# A nanobody against a Massilia LprI-domain protein

The target is a lysozyme inhibitor LprI N-terminal domain-containing protein from Massilia.

Target sequence: MATAPAPAQSDTLAQIKSLIGKAECSSDSQCQILPIGARPCGGPAGYLAWSTAKTPVSDVQALADRYRGEQQERNTRSGMLSDCRAIAPPAVSCRAGSCQLGDALDAR

Starting nanobody, numbered sequentially along the chain: QVQLQESGGGSVQPGGSLTLSCAASGYTDELAIDGWFRQAPGKENEGVAAIFRLFGVTTYADSVKGRFTISRDNAKDTVYLRMNSLKPEDTAIYYCASWRGSSRRGGTPDYWGQGTQVTVSS

Backbone model:
């Protein structure tokens, strides 16, 4: 079992999730999307929902920027390639007191 | 009332360059996402590029990556699409668009511009 500093780099995503917590909210306007990580093709690796009611914007930005940089550096070293198809961000809304990804109002 | 206005379209030869601009008014949202879509004759609307205002994160369609660059001047509330190495296949009406940071609609922008024509022909 390795105890080297490498676990600290993998901890940034855990720190983001800890900072966001349950993304508690009382209205949709408090809910935002956070682009996280980086895919080899560019663009984010995924998204998280977070709440401006519980989490300072600057703290979220700082950790998200760090994590993105770590993944960009990892992708460059590996030479991996991937597709980038999704341009549009996902929807976000306040549901059951927590910010959640996905459409709440666009029932077709 | 939110308004998005594109400019900078025109005709160029293959290999040429153009820069599109989209000025926004009535809309201040640091967590918003801005983007460009295009619709070529006989084709469906497709996403071209997007940028997160706060995070500066950009995404590109595979067909334009490496040739197009999206950027934003926050002081002017203006987003740009710098298009290099243009091809006939890039011929389309280009629309700027924006998603609110707290948008409840996925995939579909909340606001659209009127469109600007880009024509690439020999």
């Amino acid at each position: 079992m390795a105890t080297a500093p490498a676990p600290a780099q993998s901890d940034t995503l855990a720190q983001i999730k800890s900072l966001i917590g349950k993304a508690e909210c009382s209205s949709d306007s408090q809910c935002q999307i956070l682009p996280i990580g980086a895919r080899p093709c560019g663009g984010p690796a995924g998204y998280l929902a977070w709440s401006t009611a519980k989490t300072p914007v600057s703290d979220v930005q700082a950790l998200a920027d760090r994590y993105r940089g770590e993944q960009q550096e990892r992708n460059t070293r590996s030479g991996m390639l991937s597709d980038c198809r999704a341009i549009a961000p996902p929807a976000v809304s306040c549901r059951a007191g927590s910010c959640q990804l996905g459409d709440a109002l666009d029932a077709r | 009332q939110v308004q998005l206005q594109e400019s900078g379209g025109g005709s160029v030869q293959p290999g040429g360059s153009l820069t599109l601009s989209c000025a926004a008014s009535g809309y201040t949202d640091e967590l918003a996402i801005d983007g460009w879509f295009r619709q070529a004759p006989g084709k469906e609307n497709e996403g071209v590029a997007a940028i997160f205002r706060l995070f500066g994160v950009t995404t590109y369609a595979d067909s334009v990556k490496g040739r197009f660059t999206i950027s934003r001047d926050n002081a002017k509330d203006t987003v740009y699409l710098r298009m290099n190495s243009l091809k006939p296949e890039d011929t389309a009406i280009y629309y700027c668009a924006s998603w609110r940071g707290s948008s409840r609609r996925g995939g579909t922008p909340d606001y659209w511009g009127q469109g600007t024509q880009v024509t690439v022909s020999s």

All structures and outcomes here are computed rather than measured, and real binding may differ.

## CDR3 and CDR2

The mutation G106W replaces a CDR3 glycine that grazes the target's Ala91 and Asp103. It is predicted to impair binding severely. The tryptophan reaches target Pro90, but binder Trp99 loses target Ala88, suggesting that the bulk displaces the loop.

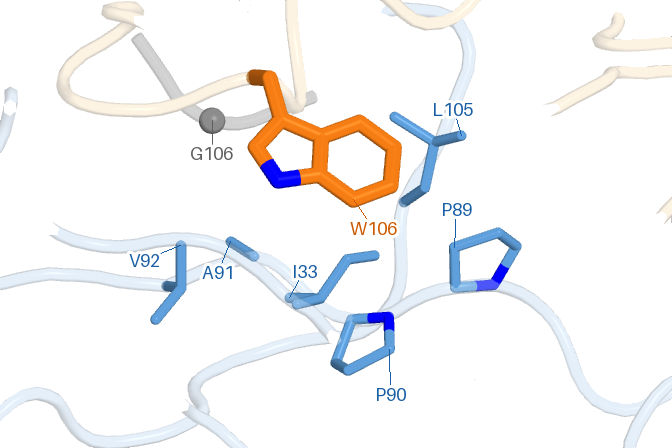
G106W near target Pro89, Pro90 and Ala91, with the old side chain gray, the new one orange and target residues blue. The close-ups each come from a single predicted structure, whose polar contacts are dashed; the text follows the consensus of the predictions, so the two can differ.

In the starting binder, Phe52 rests on target Pro35 and Tyr47, and Trp99 on target Ala88 and Pro89. The sequence containing F52E/W99M is expected to bind far more loosely. No reliable pose emerges. Removing aromatic rings from these largely nonpolar patches is a plausible cause, though either mutation could dominate.

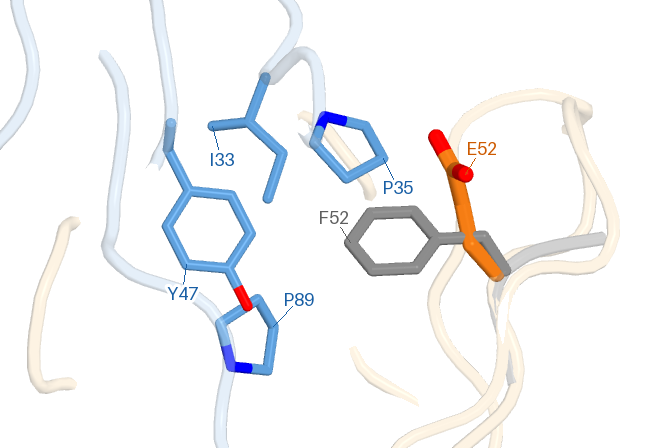
F52E overlaid on the earlier pose, near target Ile33, Pro35 and Tyr47.

## CDR1 and the target's Trp50

Consider L31F, at a leucine touching the target's Gln32 and Trp50. Predicted affinity rises, and this mutant becomes the parent sequence. Phenylalanine keeps those partners and adds target Thr52 and Val57, while binder Ala50 and Thr59 settle against target Ile87. The broad, flat ring probably covers this patch more fully.

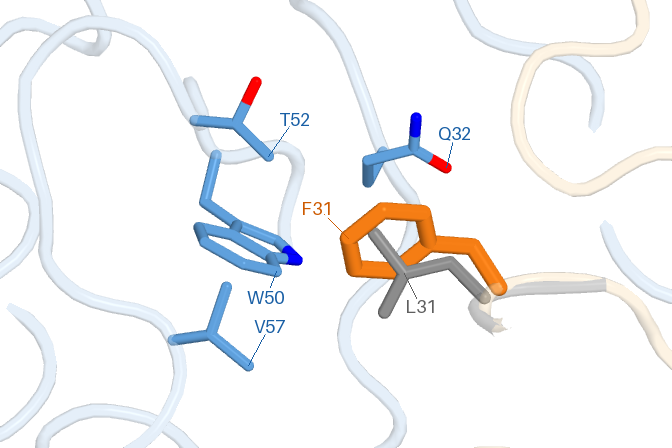
L31F beside target Gln32, Trp50, Thr52 and Val57.

F31G/V57F removes that ring and enlarges a binder valine that meets target Pro35, Pro44 and Arg68. The pair greatly weakens modelled binding. Gly31 only brushes target Gln32, and Phe57 retains just Pro35, so both may contribute.

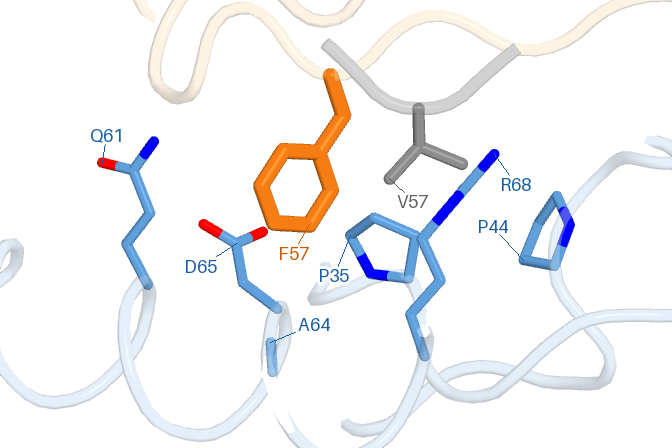
V57F near target Pro35, Pro44 and Arg68.

F31I puts a branched aliphatic residue in place of the ring lying against target Trp50. This mutant is predicted to bind much less tightly. Ile31 finds no stable partner, and binder Leu54 loses its backbone hydrogen bond to target Gln61. Hydrophobicity alone seems insufficient here.

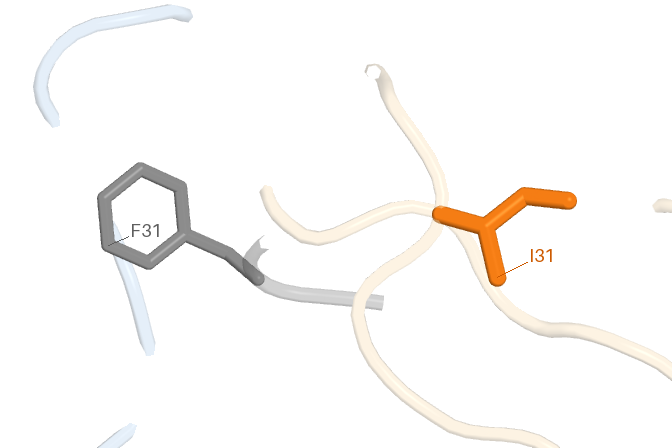
F31I with the old binder overlaid on the new pose, and no target residue near enough to draw.

## Around the target's Ile87 and Gln32

Take A50S/R104K, where binder Ala50 touches target Ile87, and Arg104 contacts target Ser93 and forms a salt bridge with Asp28. Computed affinity is raised, and both mutations enter the parent sequence. Ser50 adds a hydrogen bond to the Ile87 backbone, while Lys104 preserves the arginine's contacts. The new bond may explain the gain, but neither mutation is tested alone.

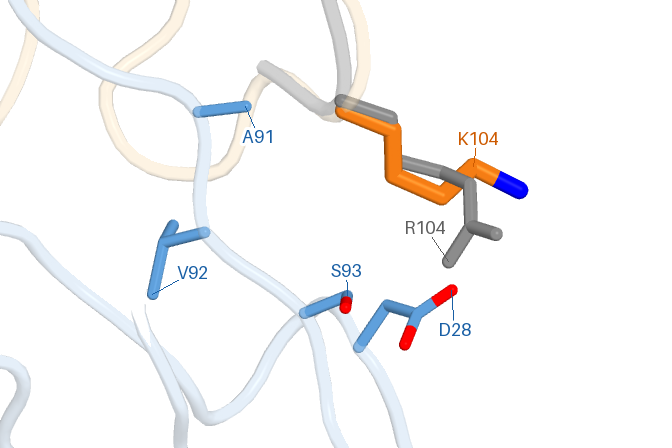
R104K beside target Asp28, Val92 and Ser93.

I33Y/S102G alters the binder's Ile33, which sits on target Pro89, and Ser102, which skims the surface around target Ser29 and Gln32. It is predicted to impair binding badly. Tyr33 adds target Tyr47 and the Gly102 backbone bonds to Gln32, but binder Phe52 loses Tyr47 and Leu54 loses Gln61. The tyrosine may be crowding CDR2.

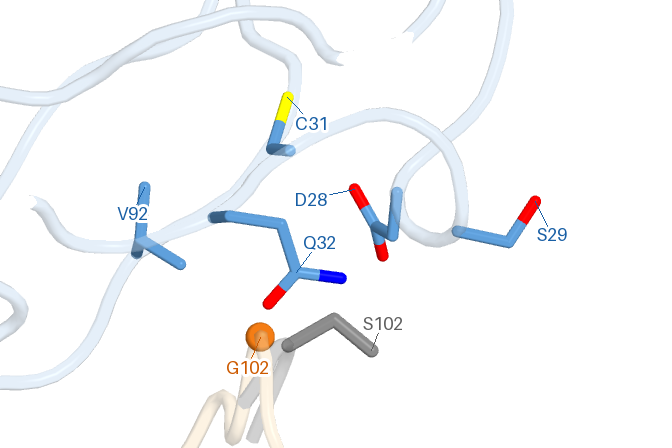
S102G near target Asp28, Ser29 and Gln32.

Binder Phe31 spans target Gln32, Trp50, Thr52 and Val57. The sequence containing F31S is expected to bind far more loosely. Serine hydrogen-bonds to Gln32 but gives up the other partners, and a polar link apparently cannot replace the ring's packing.

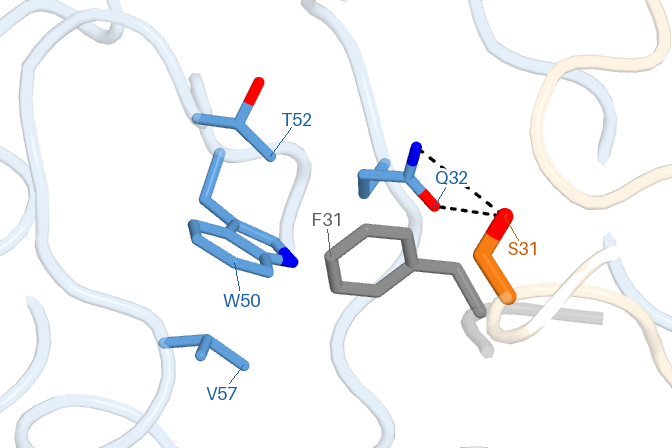
F31S near target Gln32, Trp50, Thr52 and Val57.

Consider F31I/F55Y, which changes both the ring on target Trp50 and the ring on target Leu34, Pro35, Val60 and Gln61. Predicted affinity falls steeply, and the pose is uncertain. F31I is already damaging alone, so this says little about tyrosine.

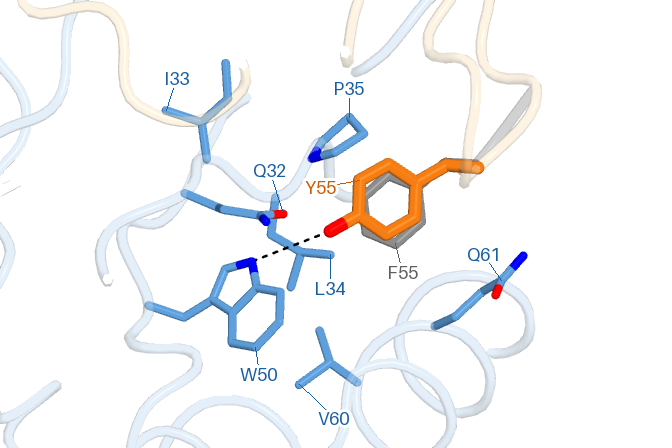
F55Y near target Leu34, Pro35, Val60 and Gln61.

Binder Ser50 and Gly107 hydrogen-bond to the backbones of target Ile87 and Pro89, respectively. Replacing both in S50W/G107R impairs modelled binding. The new tryptophan lies on target Ala86, Ala88 and Pro89, but both bonds vanish, and binder Phe37 and Thr59 leave Ile87. Small residues probably allow a closer approach to this loop.

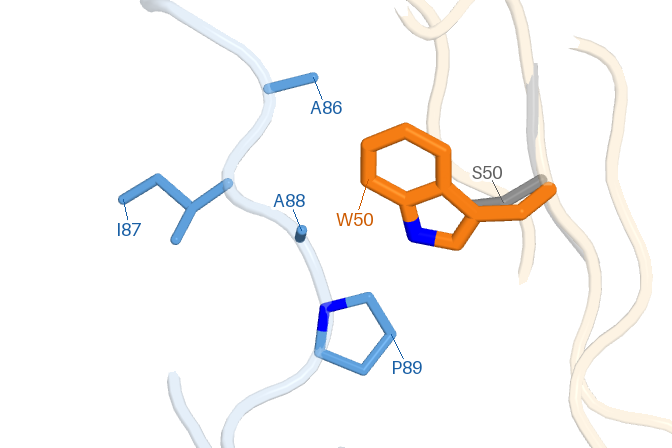
S50W beside target Ala86, Ile87, Ala88 and Pro89.

## Along the target's strands

F55Y/K104R adds a hydroxyl to the ring on target Leu34 and Val60, and restores arginine opposite target Asp28. The mutant is predicted to bind much more loosely, with no dependable pose. Since earlier designs accommodate Arg104, suspicion falls on placing a hydroxyl in a mostly nonpolar site, though that mutation is not isolated.

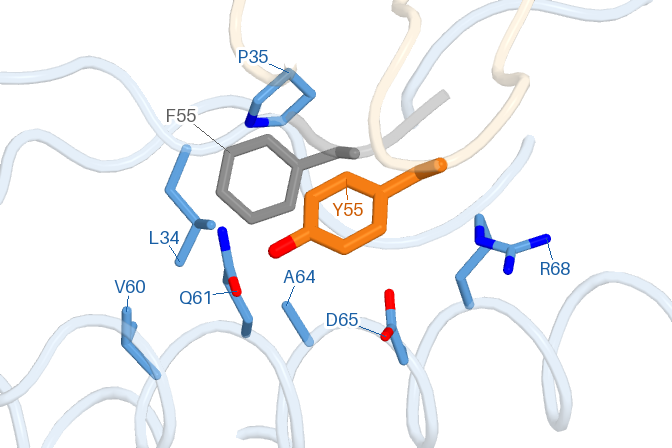
F55Y near target Leu34, Val60, Gln61 and Ala64.

Now take G101P, at a CDR3 glycine lightly touching target Cys31, Gln32, Ile33 and Val92. Computed affinity is lowered. Proline meets Gln32, but binder Ser103 loses its backbone hydrogen bond with Val92, and Lys104 its packing on target Asp28. The loop may need glycine's small size or backbone freedom.

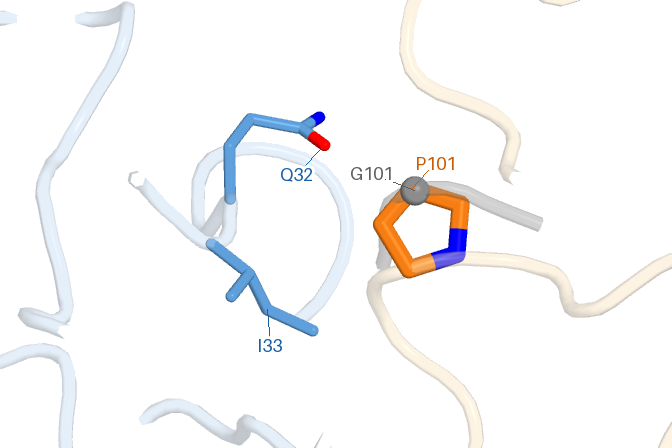
G101P beside target Gln32 and Ile33.

F52M replaces the CDR2 ring that contacts target Ile33, Pro35 and Tyr47. It is predicted to weaken binding. Methionine keeps Ile33 and Pro35 but misses Tyr47, suggesting that the contact between aromatic rings matters.

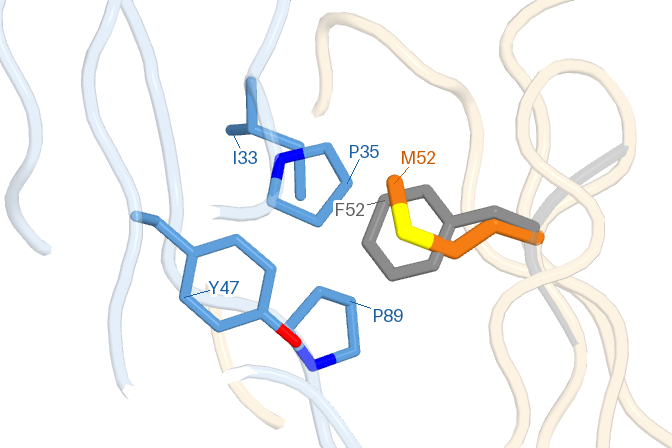
F52M near target Ile33, Pro35 and Tyr47.

F31S/T59Y changes the ring on target Trp50 and a threonine nestled against target Gly43, Arg85 and Ile87. This sequence is expected to bind far less tightly. The model cannot place it with confidence, and F31S alone could account for the drop.

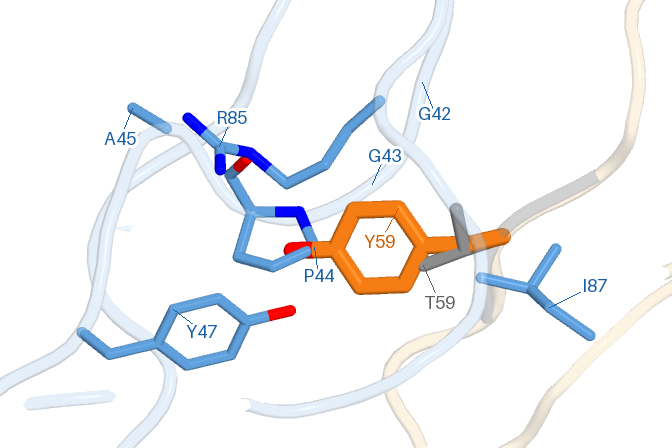
T59Y overlaid on the earlier pose, near target Gly43, Arg85 and Ile87.

Consider W99D/G106L, where binder Trp99 covers target Ala88 and Pro89, and Gly106 grazes Pro89, Pro90 and Ala91. Predicted affinity is sharply lowered. Neither new residue holds a contact, and the binder shifts, losing contacts with target Ile87. A charge facing nonpolar residues and added bulk at 106 may both be costly.

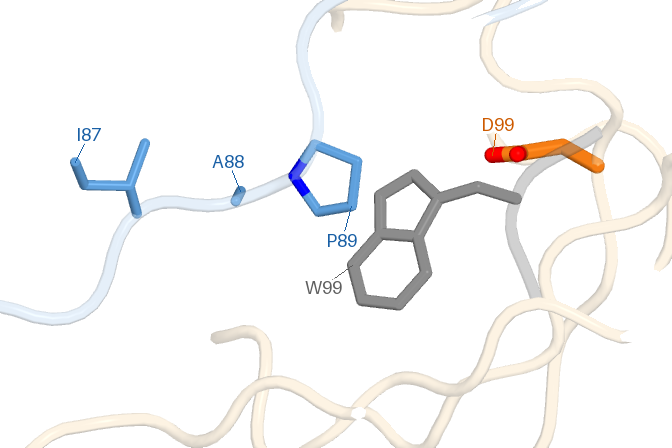
W99D near target Ile87, Ala88 and Pro89.

G101V adds a branched side chain where the parent's glycine skims target Gln32 and Ile33. It severely impairs modelled binding. Valine packs against both, but the pose moves and binder Phe37 and Ser50 lose target Ile87. As with proline, a local contact seems to come at the expense of the wider fit.

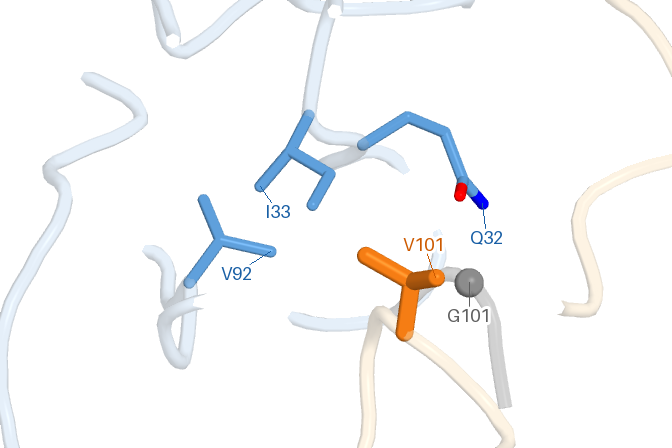
G101V beside target Gln32, Ile33 and Val92.

## Binder positions 31 and 55

F31M swaps the ring on target Trp50 for a flexible nonpolar chain. The mutant is predicted to bind far more loosely. Met31 makes no lasting contact, and the Ser50 bond to target Ile87 disappears, suggesting that the ring helps seat the whole binder.

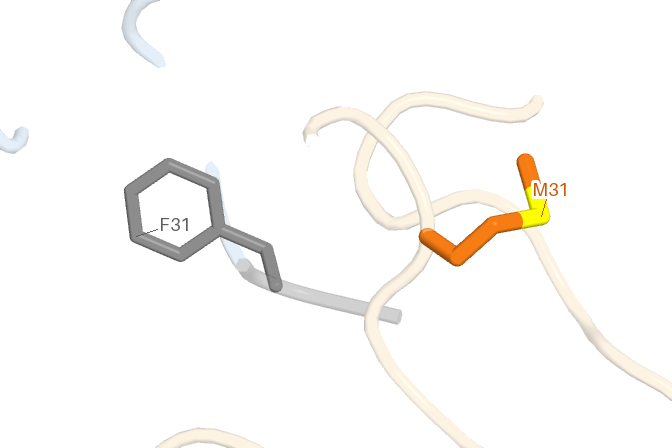
F31M with the old binder overlaid on the new pose, and no target residue near enough to draw.

Take F31H/F55L, which replaces the phenylalanines on target Trp50 and Leu34. Computed affinity drops greatly. His31 keeps target Gln32, Trp50 and Val57 but not Thr52, while Leu55 loses Leu34 and Val60. Both smaller residues cover less of the target, and their effects cannot be separated.

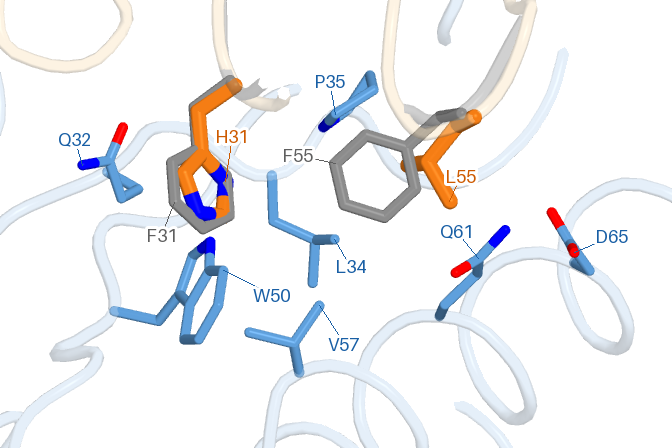
F31H/F55L near target Gln32, Leu34, Pro35 and Trp50.

F55M changes only the ring on target Leu34, Pro35, Val60 and Gln61. It is predicted to impair binding. Methionine gains target Ala64 but loses Leu34 and Val60, which phenylalanine's breadth apparently lets it reach.

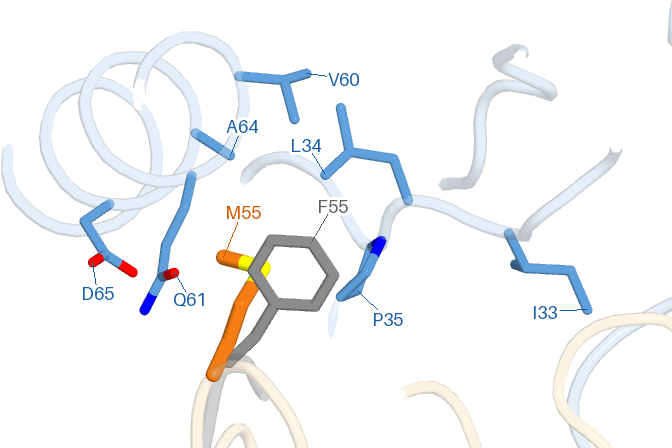
F55M near target Leu34, Pro35, Val60 and Ala64.

## What the target asks of a binder

The best design overall carries L31F/A50S/R104K, and has a confidently modelled interface and better predicted binding than the start.

Its sequence: QVQLQESGGGSVQPGGSLTLSCAASGYTDEFAIDGWFRQAPGKENEGVASIFRLFGVTTYADSVKGRFTISRDNAKDTVYLRMNSLKPEDTAIYYCASWRGSSKRGGTPDYWGQGTQVTVSS

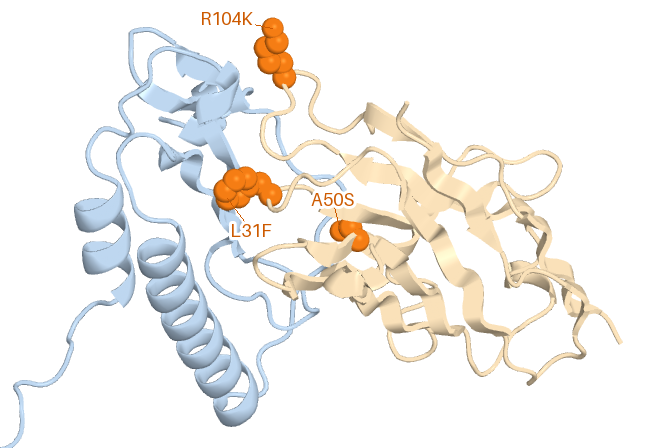
The final complex, with the target pale blue, the binder pale orange and side chains that differ from the start as orange spheres.

The predictions favor phenylalanine at binder position 31 against target Trp50, at 52 against Pro35 and Tyr47, and at 55 against Leu34 and Val60. They also favor glycine at 101 and 106, which seems to let CDR3 lie close to the target.

With less certainty, because these positions change only in pairs, they favor tryptophan at 99 over target Ala88 and Pro89, serine at 50 and glycine at 107 for backbone hydrogen bonds, and a positive side chain at 104 facing target Asp28.

The changes to avoid are smaller or polar replacements for the phenylalanines, and added bulk at the CDR3 glycines. In these models, a new local contact seldom pays when it disturbs the binder's hold on target Gln61, Ile87 or Val92.